# Editing a nanobody against YusO

The target is YusO, a putative HTH-type transcriptional regulator from bacteria.

Target sequence: MDILDGFYCFRIGAVTRRLWRYVNSEYAKYGITVGQTFILFDLLNHDGSPVKDVAERVQVDSPAVTGFVDRLVREGLVERVMDQDDRRVMKLHLTPKGRDLAVTLLPVAQTLNKKIEELVGKKEITKLLEILDIIEEAV

Starting nanobody, numbered sequentially rather than by an antibody scheme: QVQLQESGGGLVQPGGSLRLSCAASGDISSILVMGWYRQSPGKQRELVATITNGGIAAHVYSVKGRFTISRENAKNAWYLQMNSLKPEDTGVYYCHAWDSRSNQSWGQGTQVTVSS

Folding the sequences together gives this model.
Amino acid sequence: MDILDGFYCFRIGAVTRRLWRYVNSEYAKYGITVGQTFILFDLLNHDGSPVKDVAERVQVDSPAVTGFVDRLVREGLVERVMDQDDRRVMKLHLTPKGRDLAVTLLPVAQTLNKKIEELVGKKEITKLLEILDIIEEAV
Amino acid sequence: QVQLQESGGGLVQPGGSLRLSCAASGDISSILVMGWYRQSPGKQRELVATITNGGIAAHVYSVKGRFTISRENAKNAWYLQMNSLKPEDTGVYYCHAWDSRSNQSWGQGTQVTVSS
Repeated sequence: MDILDGFYCFRIGAVTRRLWRYVNSEYAKYGITVGQTFILFDLLNHDGSPVKDVAERVQVDSPAVTGFVDRLVREGLVERVMDQDDRRVMKLHLTPKGRDLAVTLLPVAQTLNKKIEELVGKKEITKLLEILDIIEEAV
Repeated sequence: QVQLQESGGGLVQPGGSLRLSCAASGDISSILVMGWYRQSPGKQRELVATITNGGIAAHVYSVKGRFTISRENAKNAWYLQMNSLKPEDTGVYYCHAWDSRSNQSWGQGTQVTVSS
């Protein structure tokens, strides 16, 4: 009996890491990782948002968000722009290349999501999401 | 299988508007993402806009703010409203669908010409 298998936080984290690995393998031909797509998808709806607001919506820990943004900027997919009215505010914008990639990735993400639903069953996924909501609200 | 049929193309002056329609038939319950692509003269087919089954729409940079993809679930149709048209928007526009098994379906294409 493995002691870690009795810890729910370990089990959820382990599944998440395996799921990210699977999704990353599907995104490899686009040159992007799942974590980077969270920023891209957020900016499709919230282009020009302050860095703080993007980080808050994406809900990934602070060092990971910084790393994703730095890589996206280096790859020409996102740019940091200082607010001309308040120089203490940095905003994130999709570049044309970044926007077009994000739009291309939306159908890929939906297809991957559907594959998981078909593996598990729609009823079971609905129940899982309810359980995740309960945990999220309590912590 | 999903069959797609476009309509609404035509000749229009710069600054004008057109509305493209795509009607879907066949195994339409499997469609997850709908979209529009275009092929300009001498270029490869390129993505224009997508909309998910849940209504999340996205547009590529070159058409953002001018084009709007929308859907009408009751009619199994989606649309591309094209405003402020430019000569560079000239091309053949194809409606497109991704199904739950990653199969893609394409329409036959409808010509859009923007010229004075």

Every structure and binding outcome here is a computational prediction, not an experimental measurement.

## Trial 1: D99E

In terms of predicted binding, D99E is an improvement over the starting design. The binder's Asp99, in CDR3, only grazes target Thr111. Glutamate keeps the negative charge and adds one methylene, yet it makes no lasting contact with the target, so the contacts do not explain the gain. This variant becomes the incumbent, the design on which the next edit is made.

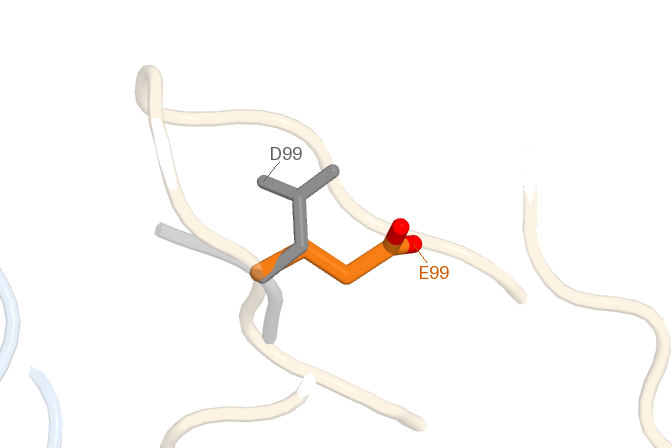
D99E, with the old side chain gray and the new one orange; target residues, blue in these close-ups, are too distant to be drawn here. Only one of the repeated predictions is pictured each time, with dashes for its possible hydrogen bonds; some don't hold up in repeat predictions, and the text doesn't count them.

## Trial 2: W98F

Against the incumbent, W98F likely loses on predicted binding, and by a wide margin. Trp98 in the binder's CDR3 rests against target Pro107, a common pairing of an aromatic face with a proline ring. With phenylalanine, the nanobody cannot be placed reliably on the target. The broader indole ring may supply something the smaller ring cannot, and Trp98 stays.

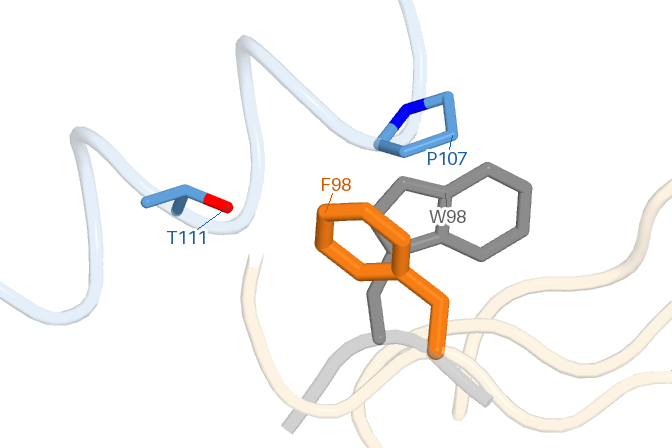
W98F with target Pro107 and Thr111.

## Trial 3: L32D, T50W and H59I

After L32D, T50W and H59I, the computed affinity for the target is much lower. In the incumbent, CDR1 Leu32 lies against target Lys114, CDR2 Thr50 meets target Pro107, and CDR2 His59 makes a backbone hydrogen bond to target Arg99.

The variant has no dependable bound structure. Replacing a hydrophobic contact with a charge could hurt, as could putting tryptophan where threonine fits, but the three edits cannot be separated. None is kept.

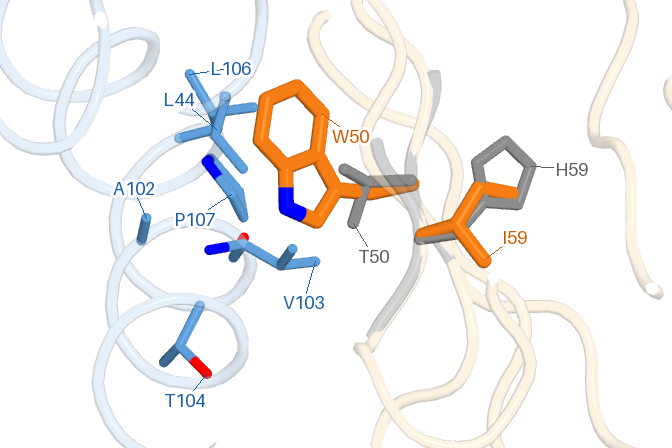
T50W and H59I laid onto the earlier design's pose, with target residues including Val103, Leu106 and Pro107.

## Trial 4: T50F

If the binder undergoes T50F, its complex with the target is expected to form far less readily. This time position 50 changes alone. Threonine fits against target Pro107, whereas phenylalanine leaves the binding arrangement uncertain. A reasonable inference is that there is too little room for an aromatic ring, which would also fit the tryptophan in trial 3. Thr50 remains.

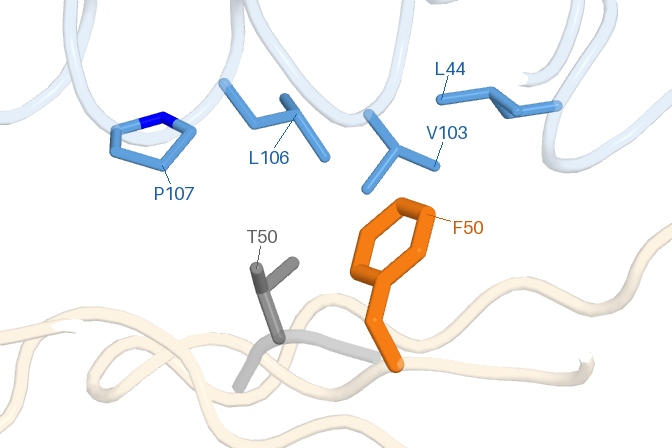
T50F with target Leu44, Val103, Leu106 and Pro107.

## Trial 5: R101I

The modelled affinity of the R101I variant, set against the incumbent, comes out about even. Arg101 in the binder's CDR3 brushes target Glu118, and isoleucine instead brushes target Glu26 and Thr111.

Elsewhere, binder Leu32 gains contact with target Gln110, while binder Trp98 meets target Val108 and hydrogen bonds to Thr111. These additions bring no clear benefit, a reminder that extra contacts need not make a better design. The incumbent keeps Arg101.

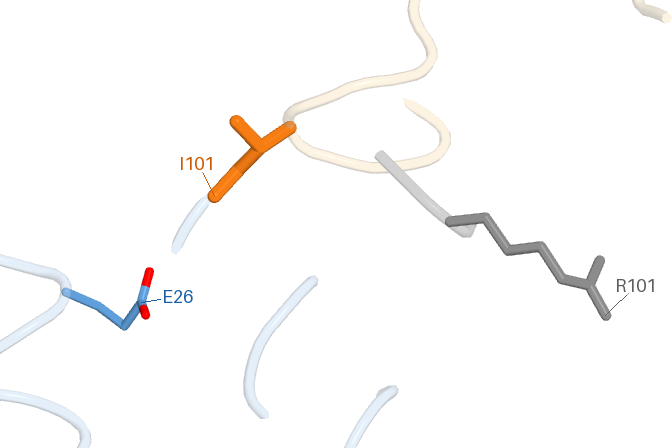
R101I with target Glu26, the old binder laid onto the new pose.

## Trial 6: L32I

For predicted binding, L32I is a step forward from the incumbent. Leucine at this CDR1 position lies against target Lys114, and isoleucine keeps that contact while also reaching target Gln110.

Lysine and glutamine have polar tips, but their carbon chains offer a surface for hydrophobic packing. Since leucine and isoleucine are isomers, the gain probably comes from shape, with the branch now nearer the backbone. Ile32 joins Glu99 in the new incumbent.

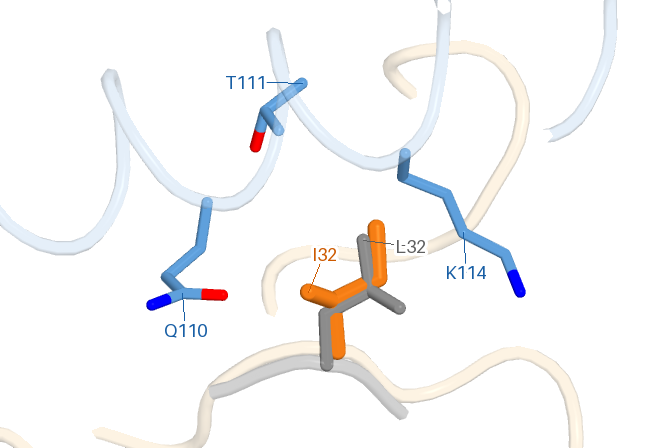
L32I with target Gln110, Thr111 and Lys114.

## Trial 7: I32L, A58V and R101H

Together, I32L, A58V and R101H are predicted to lose heavily to the incumbent on binding. Beforehand, binder Ile32 contacts target Gln110 and Lys114, CDR2 Ala58 sits against target Val103, and binder Arg101 skims target Glu118. Afterward, no trustworthy complex emerges.

Undoing the previous gain probably contributes, and valine may crowd the space that alanine occupies, but each edit's share is unknown. All three are dropped.

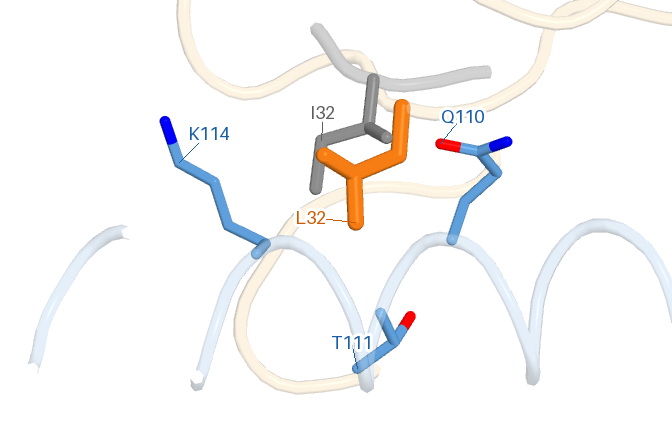
I32L with target Gln110, Thr111 and Lys114.

## Trial 8: V33F, T50I and R101Q

After V33F, T50I and R101Q, the predicted affinity is lower. Val33 in the binder's CDR1 touches both Pro107 and Gln110 of the target, but phenylalanine retains only Pro107. Binder Ile50 extends threonine's contact with target Pro107 to Val103 and Leu106, while binder Gln101 loses arginine's faint contact with target Glu118.

The wider hydrophobic contact at position 50 looks attractive, yet the combination does worse. Losing Gln110 at position 33 is one possible cause. The incumbent stands.

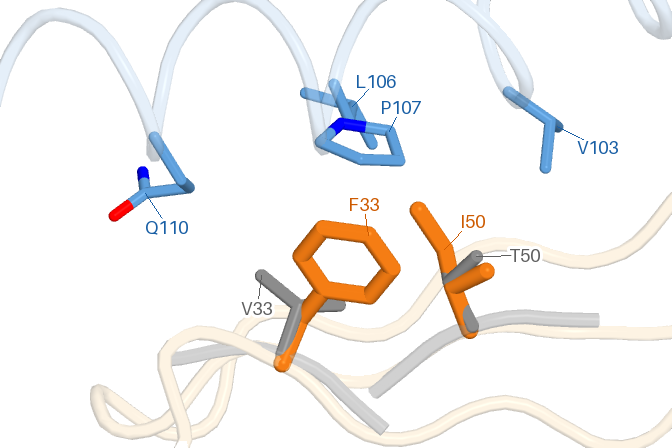
T50I and V33F with target Val103, Leu106, Pro107 and Gln110.

## Trial 9: V33T, A58L and R101Y

With V33T, A58L and R101Y, the complex is expected to form much less readily. Threonine resembles valine in shape, but it puts a hydroxyl where binder Val33 meets target Pro107 and Gln110. Leucine adds bulk where binder Ala58 meets target Val103, and tyrosine replaces the arginine near target Glu118.

Either polarity or crowding could matter, but the modelled complex is too uncertain to show which. None of the edits carries forward.

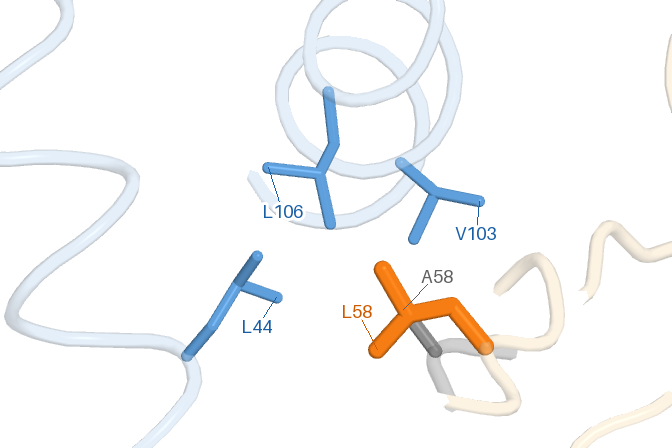
A58L with target Leu44, Val103 and Leu106.

## Trial 10: W98F

The computed affinity of W98F, now made in the Ile32 incumbent, comes out far behind. This time there is a structure to inspect, and binder Phe98 touches target Pro107 as tryptophan does. Binder Arg101 also gains a salt bridge to target Glu26, while approaching the like charge of target Lys29.

Keeping a contact partner is evidently not enough. The same loss in two backgrounds suggests that tryptophan's larger surface or its ring NH matters, so Trp98 is retained.

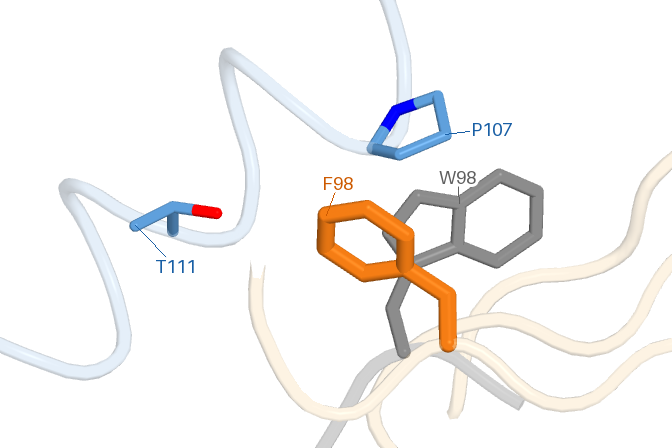
W98F beside target Pro107 and Thr111.

## Trial 11: T52L

In terms of predicted binding, T52L is a step backward from the incumbent. Thr52 in the binder's CDR2 rests on target Gln110, whereas leucine settles against target Leu106. Binder Trp98 gains a hydrogen bond to target Thr111, and binder Arg101 again pairs with target Glu26 close to the positive Lys29.

In this background, trading Gln110 for Leu106 may be a poor exchange, although the other shifts blur the explanation. The edit is not adopted.

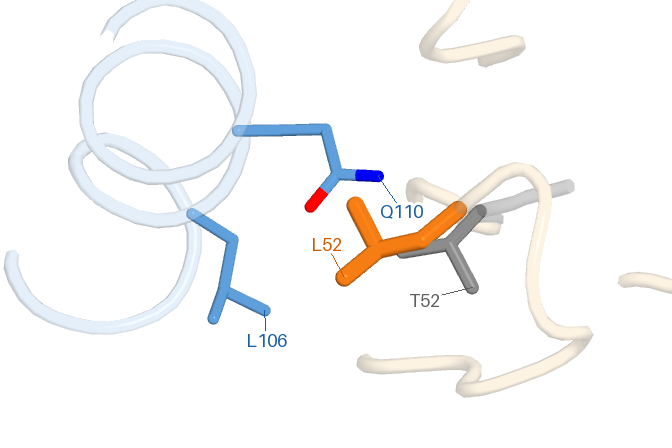
T52L with target Leu106 and Gln110.

## Trial 12: A58V, S100L and S102G

Against the incumbent, the combination of A58V, S100L and S102G likely loses badly on modelled binding. Binder Ala58 sits against target Val103. The two CDR3 serines make only glancing contacts, Ser100 with target Lys114 and Glu118, and Ser102 with target Thr111 and Lys115.

The variant finds no convincing position on the target. Enlarging Ala58 again accompanies a large loss, which hints at a tight space without proving it. The incumbent is unchanged.

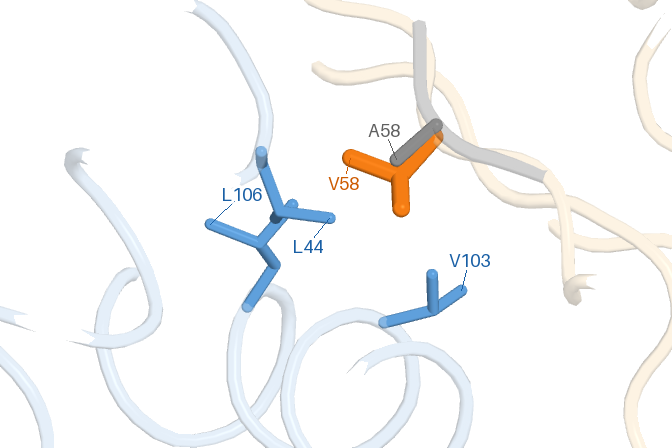
A58V laid onto the earlier design's pose, with target Leu44, Val103 and Leu106.

## Trial 13: V33I

After V33I, the predicted affinity for the target is far lower. Isoleucine adds just one carbon to the binder's side chain and still meets target Pro107, but the contact with target Gln110 disappears, as it does with phenylalanine in trial 8. This site seems to need valine's particular size, so even a conservative edit can be costly. Val33 stays.

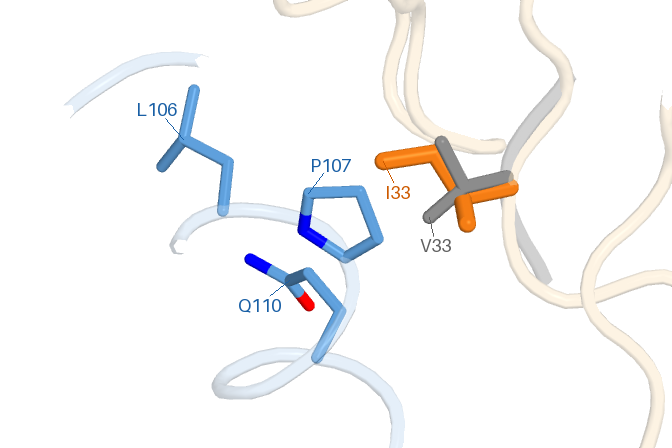
V33I with target Leu106, Pro107 and Gln110.

## Trial 14: I32Y, T52L and S102G

If the binder undergoes I32Y, T52L and S102G, its complex is predicted to form more readily. Binder Tyr32 keeps isoleucine's contacts with target Gln110 and Lys114, and adds both packing and a hydrogen bond at Thr111. A ring bearing a hydroxyl plausibly suits this partly polar stretch of helix.

Binder Leu52 now lies against target Gln110, unlike in trial 11, and binder Thr50 gains target Leu106. Binder Gly102 gives up serine's light contacts. No single edit can take the credit, and all three enter the new incumbent.

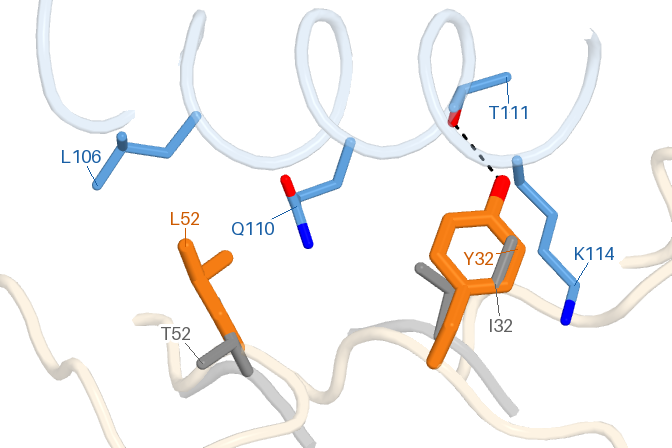
I32Y and T52L with target Leu106, Gln110, Thr111 and Lys114.

## Trial 15: Y32L, L52I and A58Q

The expected affinity of the variant with Y32L, L52I and A58Q comes out far behind the incumbent's. Leucine cannot offer the side-chain hydrogen bonding of binder Tyr32 at target Thr111. Isoleucine changes the branching where binder Leu52 meets target Gln110, and glutamine brings a longer, polar chain to alanine's place by target Val103.

Without a reliable bound structure, these remain candidate explanations. The edits are discarded.

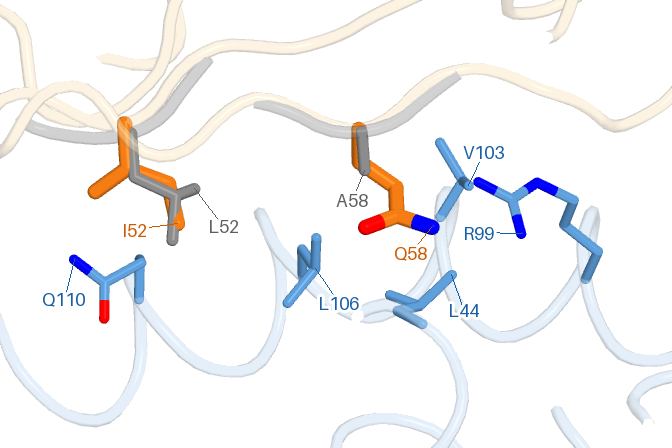
A58Q and L52I laid onto the earlier design's pose, with target residues including Val103, Leu106 and Gln110.

## Trial 16: L52T

For predicted binding, L52T is a large step backward from the incumbent. Binder Leu52 rests on target Gln110, and restoring threonine leaves the nanobody's placement unresolved.

Compare trial 11, where threonine is the better of the two alongside Ile32 and Ser102. With Tyr32 and Gly102, the preference reverses. Binder positions 32 and 52 both touch target Gln110, so they may shape each other's fit, though a role for Gly102 cannot be excluded. Leu52 is kept.

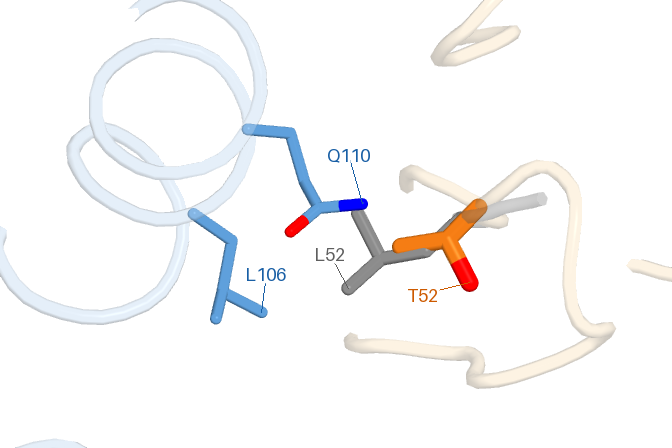
L52T laid onto the earlier design's pose, with target Leu106 and Gln110.

## Trial 17: Y32N, L52F and R101K

Against the incumbent, Y32N, L52F and R101K together likely lose by a wide margin on computed binding. Binder Asn32 still reaches target Gln110 and Lys114, but loses both the packing and the hydrogen bond at Thr111. Binder Phe52 touches target Leu106 as well as Gln110. Binder Lys101 only grazes target Glu118, where the incumbent's arginine makes a backbone hydrogen bond.

The lost hydrogen bonds could contribute, although no edit is isolated. The incumbent holds.

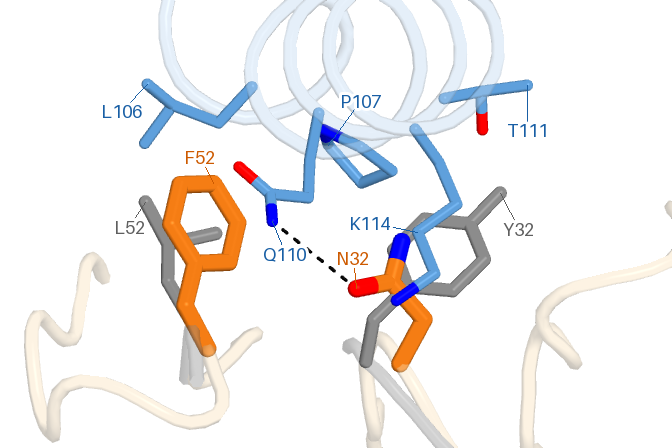
Y32N and L52F with target Leu106, Pro107, Gln110, Thr111 and Lys114.

## The final design

The best design is the one from trial 14, which carries L32Y, T52L, D99E and S102G relative to the start. It is predicted to bind far better than the starting nanobody, and its interface is modelled with confidence.

Final sequence: QVQLQESGGGLVQPGGSLRLSCAASGDISSIYVMGWYRQSPGKQRELVATILNGGIAAHVYSVKGRFTISRENAKNAWYLQMNSLKPEDTGVYYCHAWESRGNQSWGQGTQVTVSS

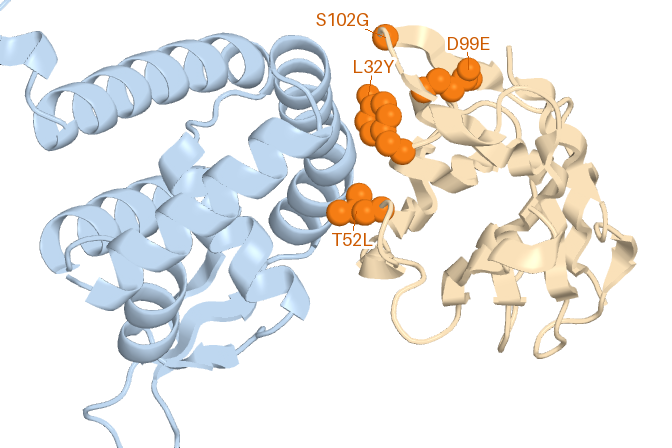
The whole final complex, with the target pale blue, the binder pale orange and the side chains that differ from the start as orange spheres.

## What YusO wants from a binder

The predictions favor a close fit along the target's helical surface from Val103 to Lys114. Around target Pro107, they prefer the binder's compact Val33, small Thr50 and broad aromatic Trp98. Single edits argue against isoleucine at 33 and phenylalanine at 50 or 98. Alanine looks safest at binder position 58, opposite target Val103, although larger residues appear there only alongside other edits.

At target Gln110, Thr111 and Lys114, the favored arrangement pairs binder Tyr32, which both packs and hydrogen bonds, with the aliphatic Leu52. They are best carried together with Gly102, since leucine introduced alone lowers predicted binding. In CDR3, glutamate is favored over aspartate at 99 for reasons the contacts do not reveal, and position 101 tolerates isoleucine in the one background tried.

The rest of the modelled interface relies largely on the framework. Binder Leu47 and Val60 meet target Val103, binder Tyr61 touches target Pro96 and makes a backbone hydrogen bond to Asp100, and binder His59 and Lys64 engage target Arg99, the lysine despite its like charge. None of these is edited alone, so their preferences remain open.

Overall, the predictions favor keeping the snug sites small, preserving the tryptophan and maintaining contact with target Gln110, while avoiding bulk added merely to touch more of the target.